# Side-chain edits at the interface of a nanobody and a Trm112 family protein

Target, a Trm112 family protein from Rhodanobacteraceae: MDQRLLSLLRCPASQAPLRPLRRDELDALNRTIAAGTATLADGQPWRTPLQAALITEDRARVYRIEDGIPVMLADQAIPTIGLDGPGDA

Starting nanobody: QVQLQESGGGLVQAGGSLRLSCAASGTIDTDYNGGWYRQAPGKQREWVAGIAPGGYTGYADFVKGRFTISRDNAKNTVFLQMNSLKPEDTAVYYCNRRDIFKPPSSYPWGKGTQVTVSS

A model of the two together, with the target as the first chain:
Amino acid sequence: MDQRLLSLLRCPASQAPLRPLRRDELDALNRTIAAGTATLADGQPWRTPLQAALITEDRARVYRIEDGIPVMLADQAIPTIGLDGPGDA
Amino acid sequence: QVQLQESGGGLVQAGGSLRLSCAASGTIDTDYNGGWYRQAPGKQREWVAGIAPGGYTGYADFVKGRFTISRDNAKNTVFLQMNSLKPEDTAVYYCNRRDIFKPPSSYPWGKGTQVTVSS
């Protein structure tokens, strides 16, 4: 990803700056996706492991990167809130 | 390690309001999600509302328009303002700081606070 292009991207919902997820963050998110507890902002479940993603600097929203292209749509974000549905025990 | 304490529950008539508080002990940390959950007798615990560090909020459909989550970072406290309460809202309410990047065992549940709404 071109670093200049990345520095111009802003969260479509909040205008917050974005950074790439680190490898450890991506691995952790993929475990959450595998557990079936990840949802998109539009309420749809997300079940596909990610190879790359961006996160807002305020850690509110994750945006997927698909075939090298960020999916910069607010309702397609993975919010960091609301991740635990019924019963996590 | 941060410990969370829920408060503000009680008995209220339908149509009434309550404000729940979730106080955290220890070092103030602004880089956390705040969340409210509830569990009625015989049901699974369910997510109610959440707030991200930057103020982004989300709500479960069953509380749409009636509840408001907020946070006061200076007091390390998350609030849930509950208006237009219904008997179906009767449950034990829990707060938690669950994080998509950490296992759930990092954030054990507290005792919660009972909300009872009479008809």

The site comprised a helical patch around target E25 and L29, the neighbouring I55 to R61 segment, and a loop from P79 to D88. The nanobody approached it mainly through CDR2 and CDR3, with help from CDR1 and the framework. Residues are numbered sequentially along each chain, without an antibody numbering scheme.

All structures and binding effects described here were computed, not measured. Each variant was built on the running best and compared with it, and every edit was in the binder.

## CDR3 and the flanking loops

Variant 1 combined D31->K in CDR1 with I100->P in CDR3 and was expected to be a stronger binder than the start. K31 lay against target R59, which the aspartate had only grazed. P100 kept the isoleucine's contacts with target T80 and L83, but gave up L29 and a backbone hydrogen bond to T32 as the pose shifted. Proline may have usefully stiffened CDR3, although neither edit was tested alone. Both were carried forward.

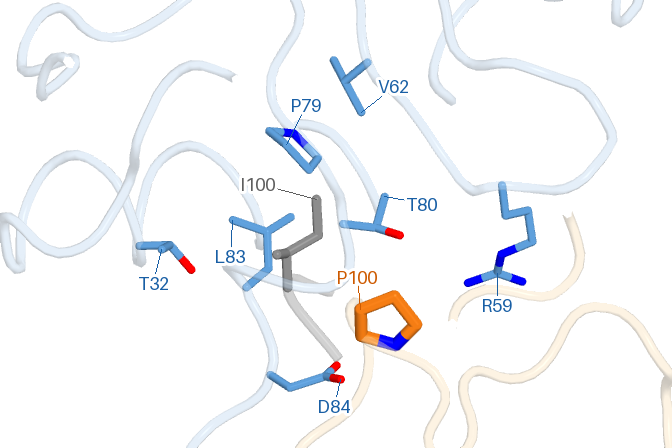
Binder edit I100->P near target T32, T80 and L83, with the old side chain gray, the new one orange and target residues blue. Only one of the repeated predictions is pictured each time, with dashes for its possible hydrogen bonds; a bond that most other predictions lack is treated as absent in the text.

With D99->N and P100->A, variant 2 was expected to bind far more weakly, and it could not be placed reliably on the target. Asparagine lacks the charge that D99 used in its salt bridge with target R59, while alanine offers T80 and L83 less surface than proline. Either change could have been responsible.

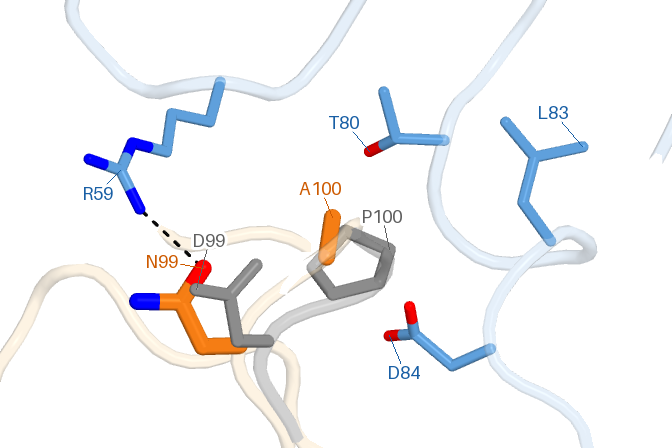
Edits P100->A and D99->N beside target R59, T80 and L83.

Variant 3 carried G58->F in CDR2, P100->T and F101->W, and a much weaker binder was expected. Its position on the target was uncertain. Binder F101 had nestled among target L21, E25, A28, I55, T80 and L83, where tryptophan may have been too bulky, but the other edits confounded that reading.

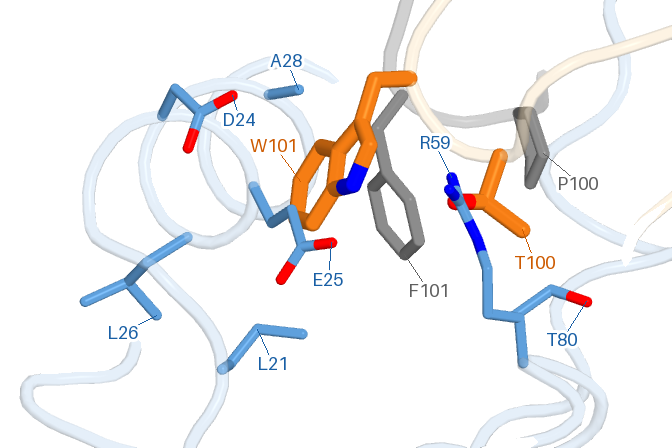
Edits F101->W and P100->T, overlaid on the earlier pose, near target L21, E25, A28 and T80.

P100->L alone, in variant 4, was expected to weaken binding, and no dependable pose emerged. Leucine is well suited to nonpolar contact, so the result suggested that proline supplied shape or backbone restraint as well as packing against target T80 and L83.

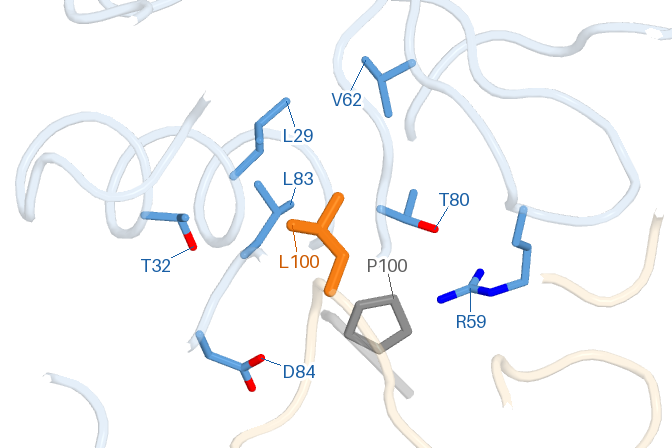
Edit P100->L among target L29, T80 and L83.

## The surface around target I81

Variant 5, I51->W in CDR2, was expected to bind about as well as the running best. Tryptophan, like isoleucine, only brushed target I81, so its extra bulk added no useful contact. Binder A52 lost touch with target A60, and binder F101 with target T80. The edit was not kept.

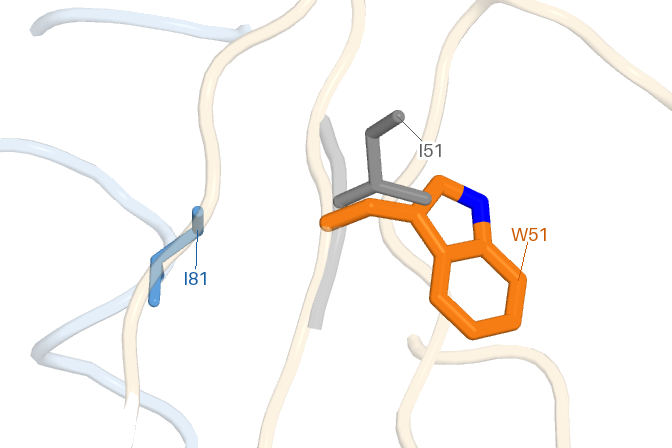
Edit I51->W near target I81.

Variant 6 paired N33->I in CDR1 with Y107->W in CDR3, giving what was expected to be a stronger binder. N33 had by then made only glancing contacts, whereas I33 rested on target T80 and I81, which suit a nonpolar partner. W107 reached target D84, where tyrosine had made no lasting contact. The pose shifted, and binder R98 traded packing on D84 for hydrogen bonds to the backbone of target I81 and L83, while F101 left T80. The edits could not be credited separately, and both joined the running best.

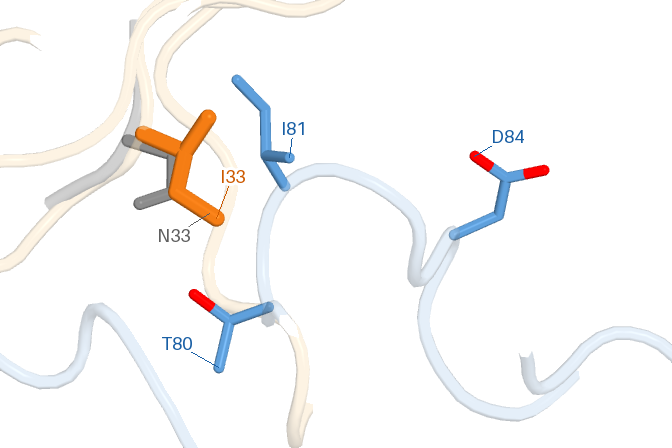
Edit N33->I beside target T80, I81 and D84.

The CDR2 edits G50->M, I51->L and Y56->G made variant 7, expected to be a far weaker binder. No convincing complex was modelled. Glycine removed the ring that had covered target A60 and R61, and methionine may have crowded the space near target I81.

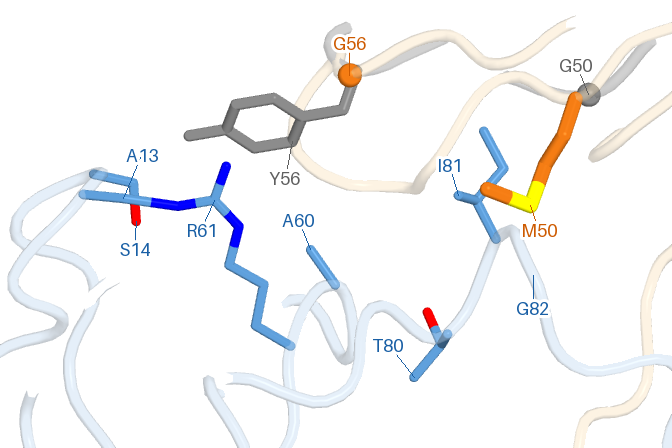
Edits Y56->G and G50->M, overlaid on the earlier pose, near target A60, R61 and I81.

Variant 8 brought together P53->D, T57->A and G58->L, also in CDR2, and stronger binding was expected. Binder L58 packed against target P79 and I81, a nonpolar surface that glycine had scarcely reached. This plausibly outweighed the lost contacts of binder residue 53 with target D58 and of binder I33 with target T80. A57, like threonine, stayed at the fringe of I81. All three edits were retained, with their individual shares unresolved.

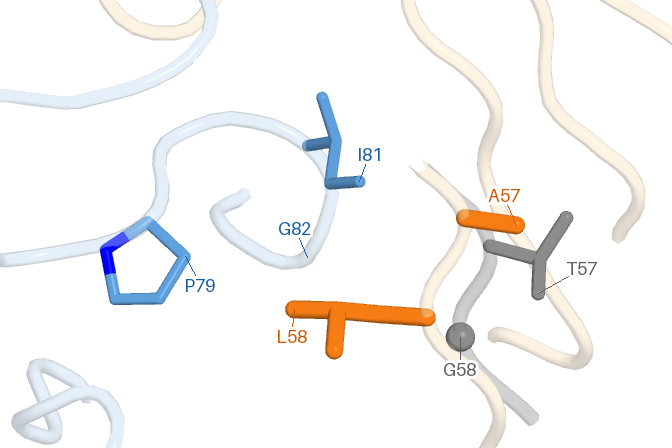
Edits G58->L and T57->A near target P79, I81 and G82.

Variant 9 combined the reversions I33->N and D53->P with Y56->L and was expected to be much weaker. N33 formed a hydrogen bond to the target T80 backbone and still touched I81, while P53 only skimmed target D58. L56 kept target R61 but exchanged I81 for P79. Elsewhere, binder K31 regained target R59, but binder Y37 and P104 lost their hydrogen bond and packing, respectively, with target D84. Those losses may have mattered, though this mixed picture did not clearly explain so large a drop.

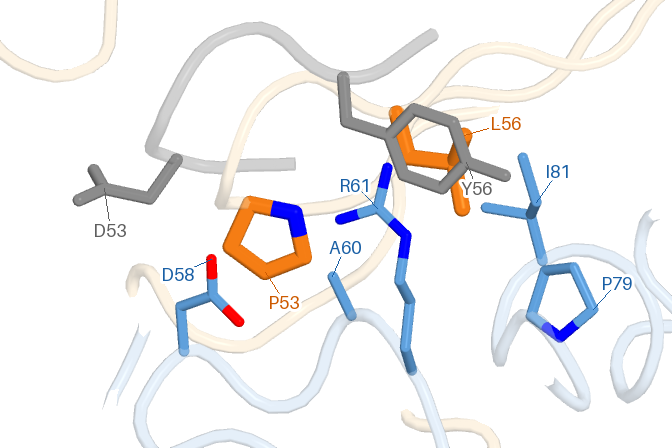
Edits Y56->L and D53->P near target D58, R61, P79 and I81.

## The helical patch and target R59

For variant 10, with L58->K, F101->Y and P104->I, the expectation was a far weaker binder. Its pose was unresolved. The edits put a charge where leucine had met target P79 and I81, added a hydroxyl to the ring in the helical patch, and replaced a proline that had rested on target D84. Any of these could have been costly.

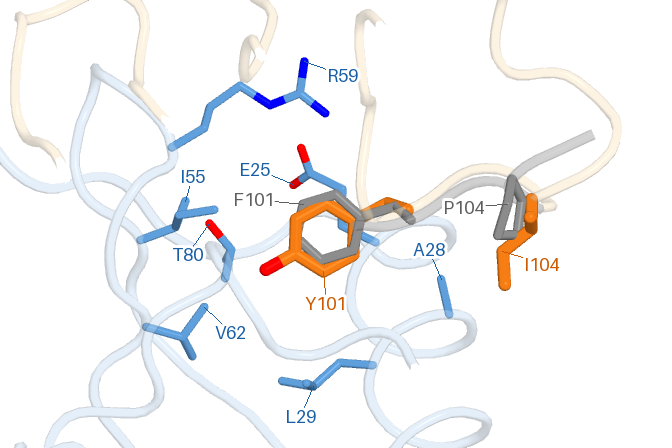
Edits F101->Y and P104->I, shown with target E25, A28, L29 and I55.

G54->R, D99->F and F101->L were combined in variant 11, which was likewise expected to bind much more weakly and lacked a reliable pose. Phenylalanine could not keep the salt bridge to target R59, and leucine offered the helical patch less surface. The arginine replaced a CDR2 glycine that had barely met target D58.

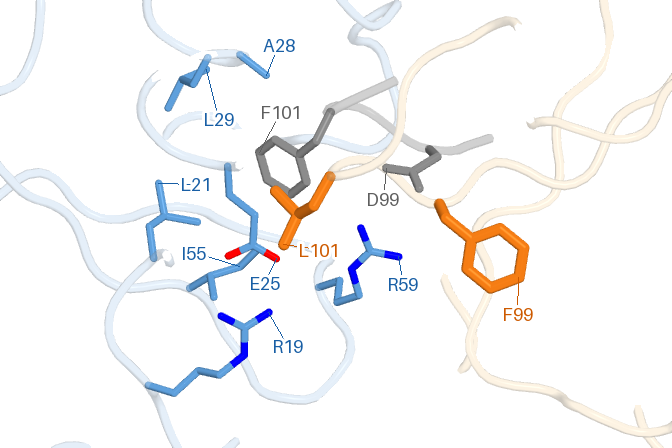
Edits F101->L and D99->F, overlaid on the earlier pose, near target L21, E25, I55 and R59.

## The target loop and its neighbours

Variant 12 made the single CDR3 edit R98->Q and was expected to be a stronger binder. Arginine had formed a salt bridge with target D84 and hydrogen bonds to the I81 and L83 backbone. Glutamine gave up the salt bridge, bonded to the backbone of target T80, G82 and L83, and packed against I81 and G82. Binder W47 also gained contact with I81, and binder K102 formed a backbone-to-backbone hydrogen bond with target G85. The shorter amide, able to donate and accept hydrogen bonds, apparently fitted this loop more closely. This became the running best.

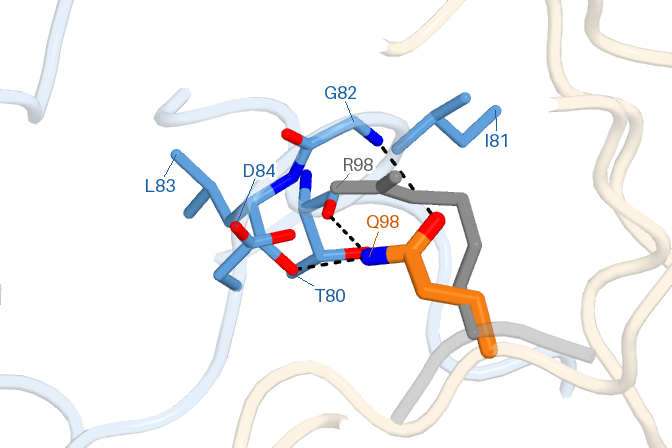
Edit R98->Q against target T80, I81, G82, L83 and D84.

Variant 13, with D53->E, Y56->L and L58->Y, was expected to be weaker. E53 reached target D58 and formed a salt bridge with R59, and binder A52 also met D58. Y58 left target P79 but contacted A60, R61 and I81, hydrogen bonding to R61. L56, however, largely withdrew from the surface that Y56 had covered. The new polar contacts apparently did not repay the lost packing.

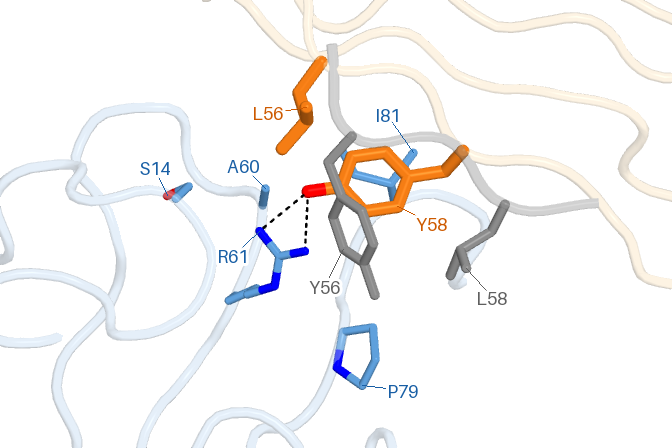
Edits L58->Y and Y56->L near target A60, R61, P79 and I81.

In variant 14, L58->I, Q98->L and P103->L were expected to weaken binding greatly, and the complex could not be modelled with confidence. A leucine side chain cannot make the hydrogen bonds that Q98 had made to the target backbone, a plausible cause. The other edits altered residues that had rested on target P79, I81 and G87.

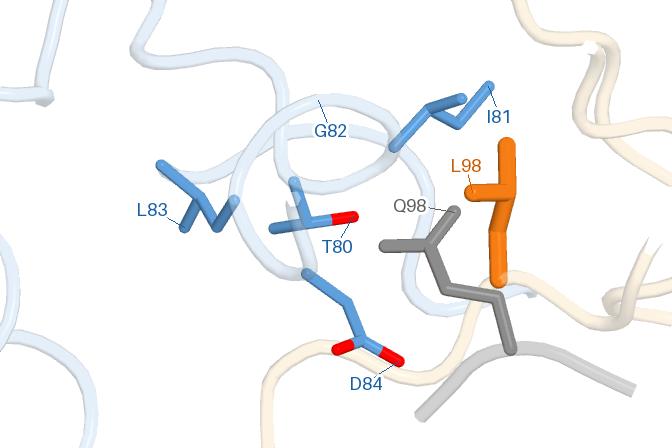
Edit Q98->L beside target T80, G82 and L83.

Variant 15 tested P100->R, and a far weaker binder was expected, with no settled pose. A long, charged side chain replaced the compact ring against target T80. As with leucine, the loss of proline's shape or restraint may have been to blame.

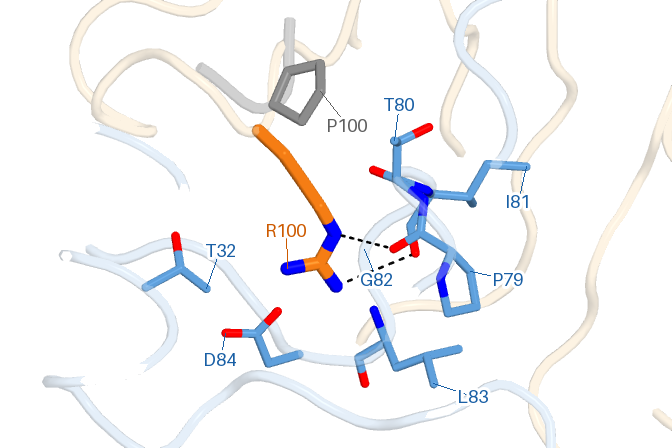
Edit P100->R near target T32, T80 and L83.

G50->D in CDR2 gave variant 16, also expected to be much weaker. No trustworthy pose was found. Glycine had only just touched target I81, so the cost probably came from adding bulk or charge in a confined spot.

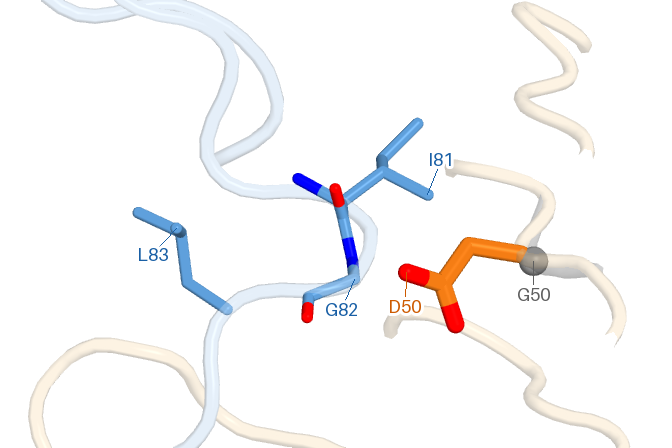
Edit G50->D, overlaid on the earlier pose, near target I81, G82 and L83.

Variant 17, F101->M, was expected to bind far more weakly, and its placement remained uncertain. Methionine is nonpolar but flexible, and presumably could not match the flat ring against target L21, E25, A28 and I55.

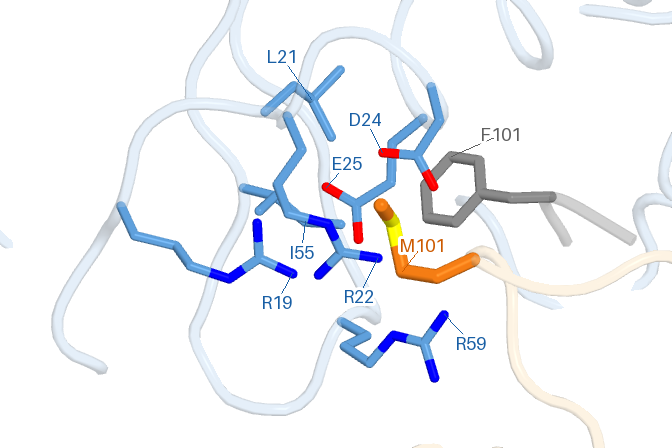
Edit F101->M, overlaid on the earlier pose, near target L21, E25 and I55.

## The interface as a whole

The best design was variant 12, carrying D31->K, N33->I, P53->D, T57->A, G58->L, R98->Q, I100->P and Y107->W. It had a confidently modelled interface and was expected to be a far stronger binder than the start.

Final nanobody: QVQLQESGGGLVQAGGSLRLSCAASGTIDTKYIGGWYRQAPGKQREWVAGIADGGYALYADFVKGRFTISRDNAKNTVFLQMNSLKPEDTAVYYCNRQDPFKPPSSWPWGKGTQVTVSS

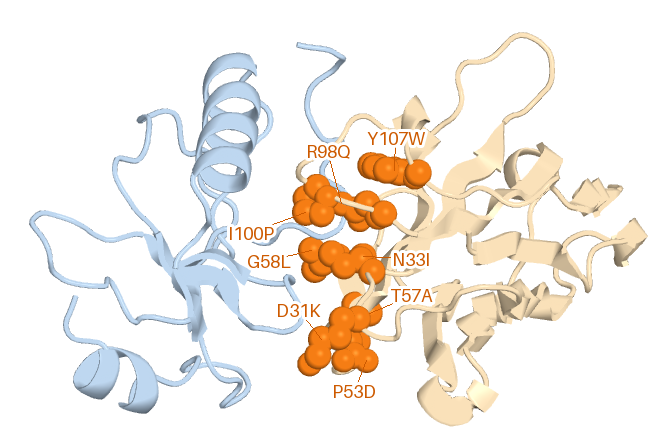
The final complex, with the target pale blue, the binder pale orange and side chains that differ from the start as orange spheres.

The predictions favored a binder that gripped the target loop and the helical patch together. Single edits gave the clearest support for an amide at binder position 98 to bond with the loop backbone, proline at 100 against target T80, phenylalanine at 101 in the helical patch, and glycine at 50.

Combined edits suggested covering target I81 with nonpolar or aromatic side chains, namely binder I33, Y56 and L58, alongside framework W47. They were also consistent with keeping an acid at binder position 99 for target R59, and with surrounding target D84 with binder Y37, P104 and W107.

The predictions argued against replacing P100 or F101, adding a side chain at 50, or shrinking Y56, although that last change was never tested alone. Extra bulk at 51 gained nothing, and a salt bridge did not by itself make a design better.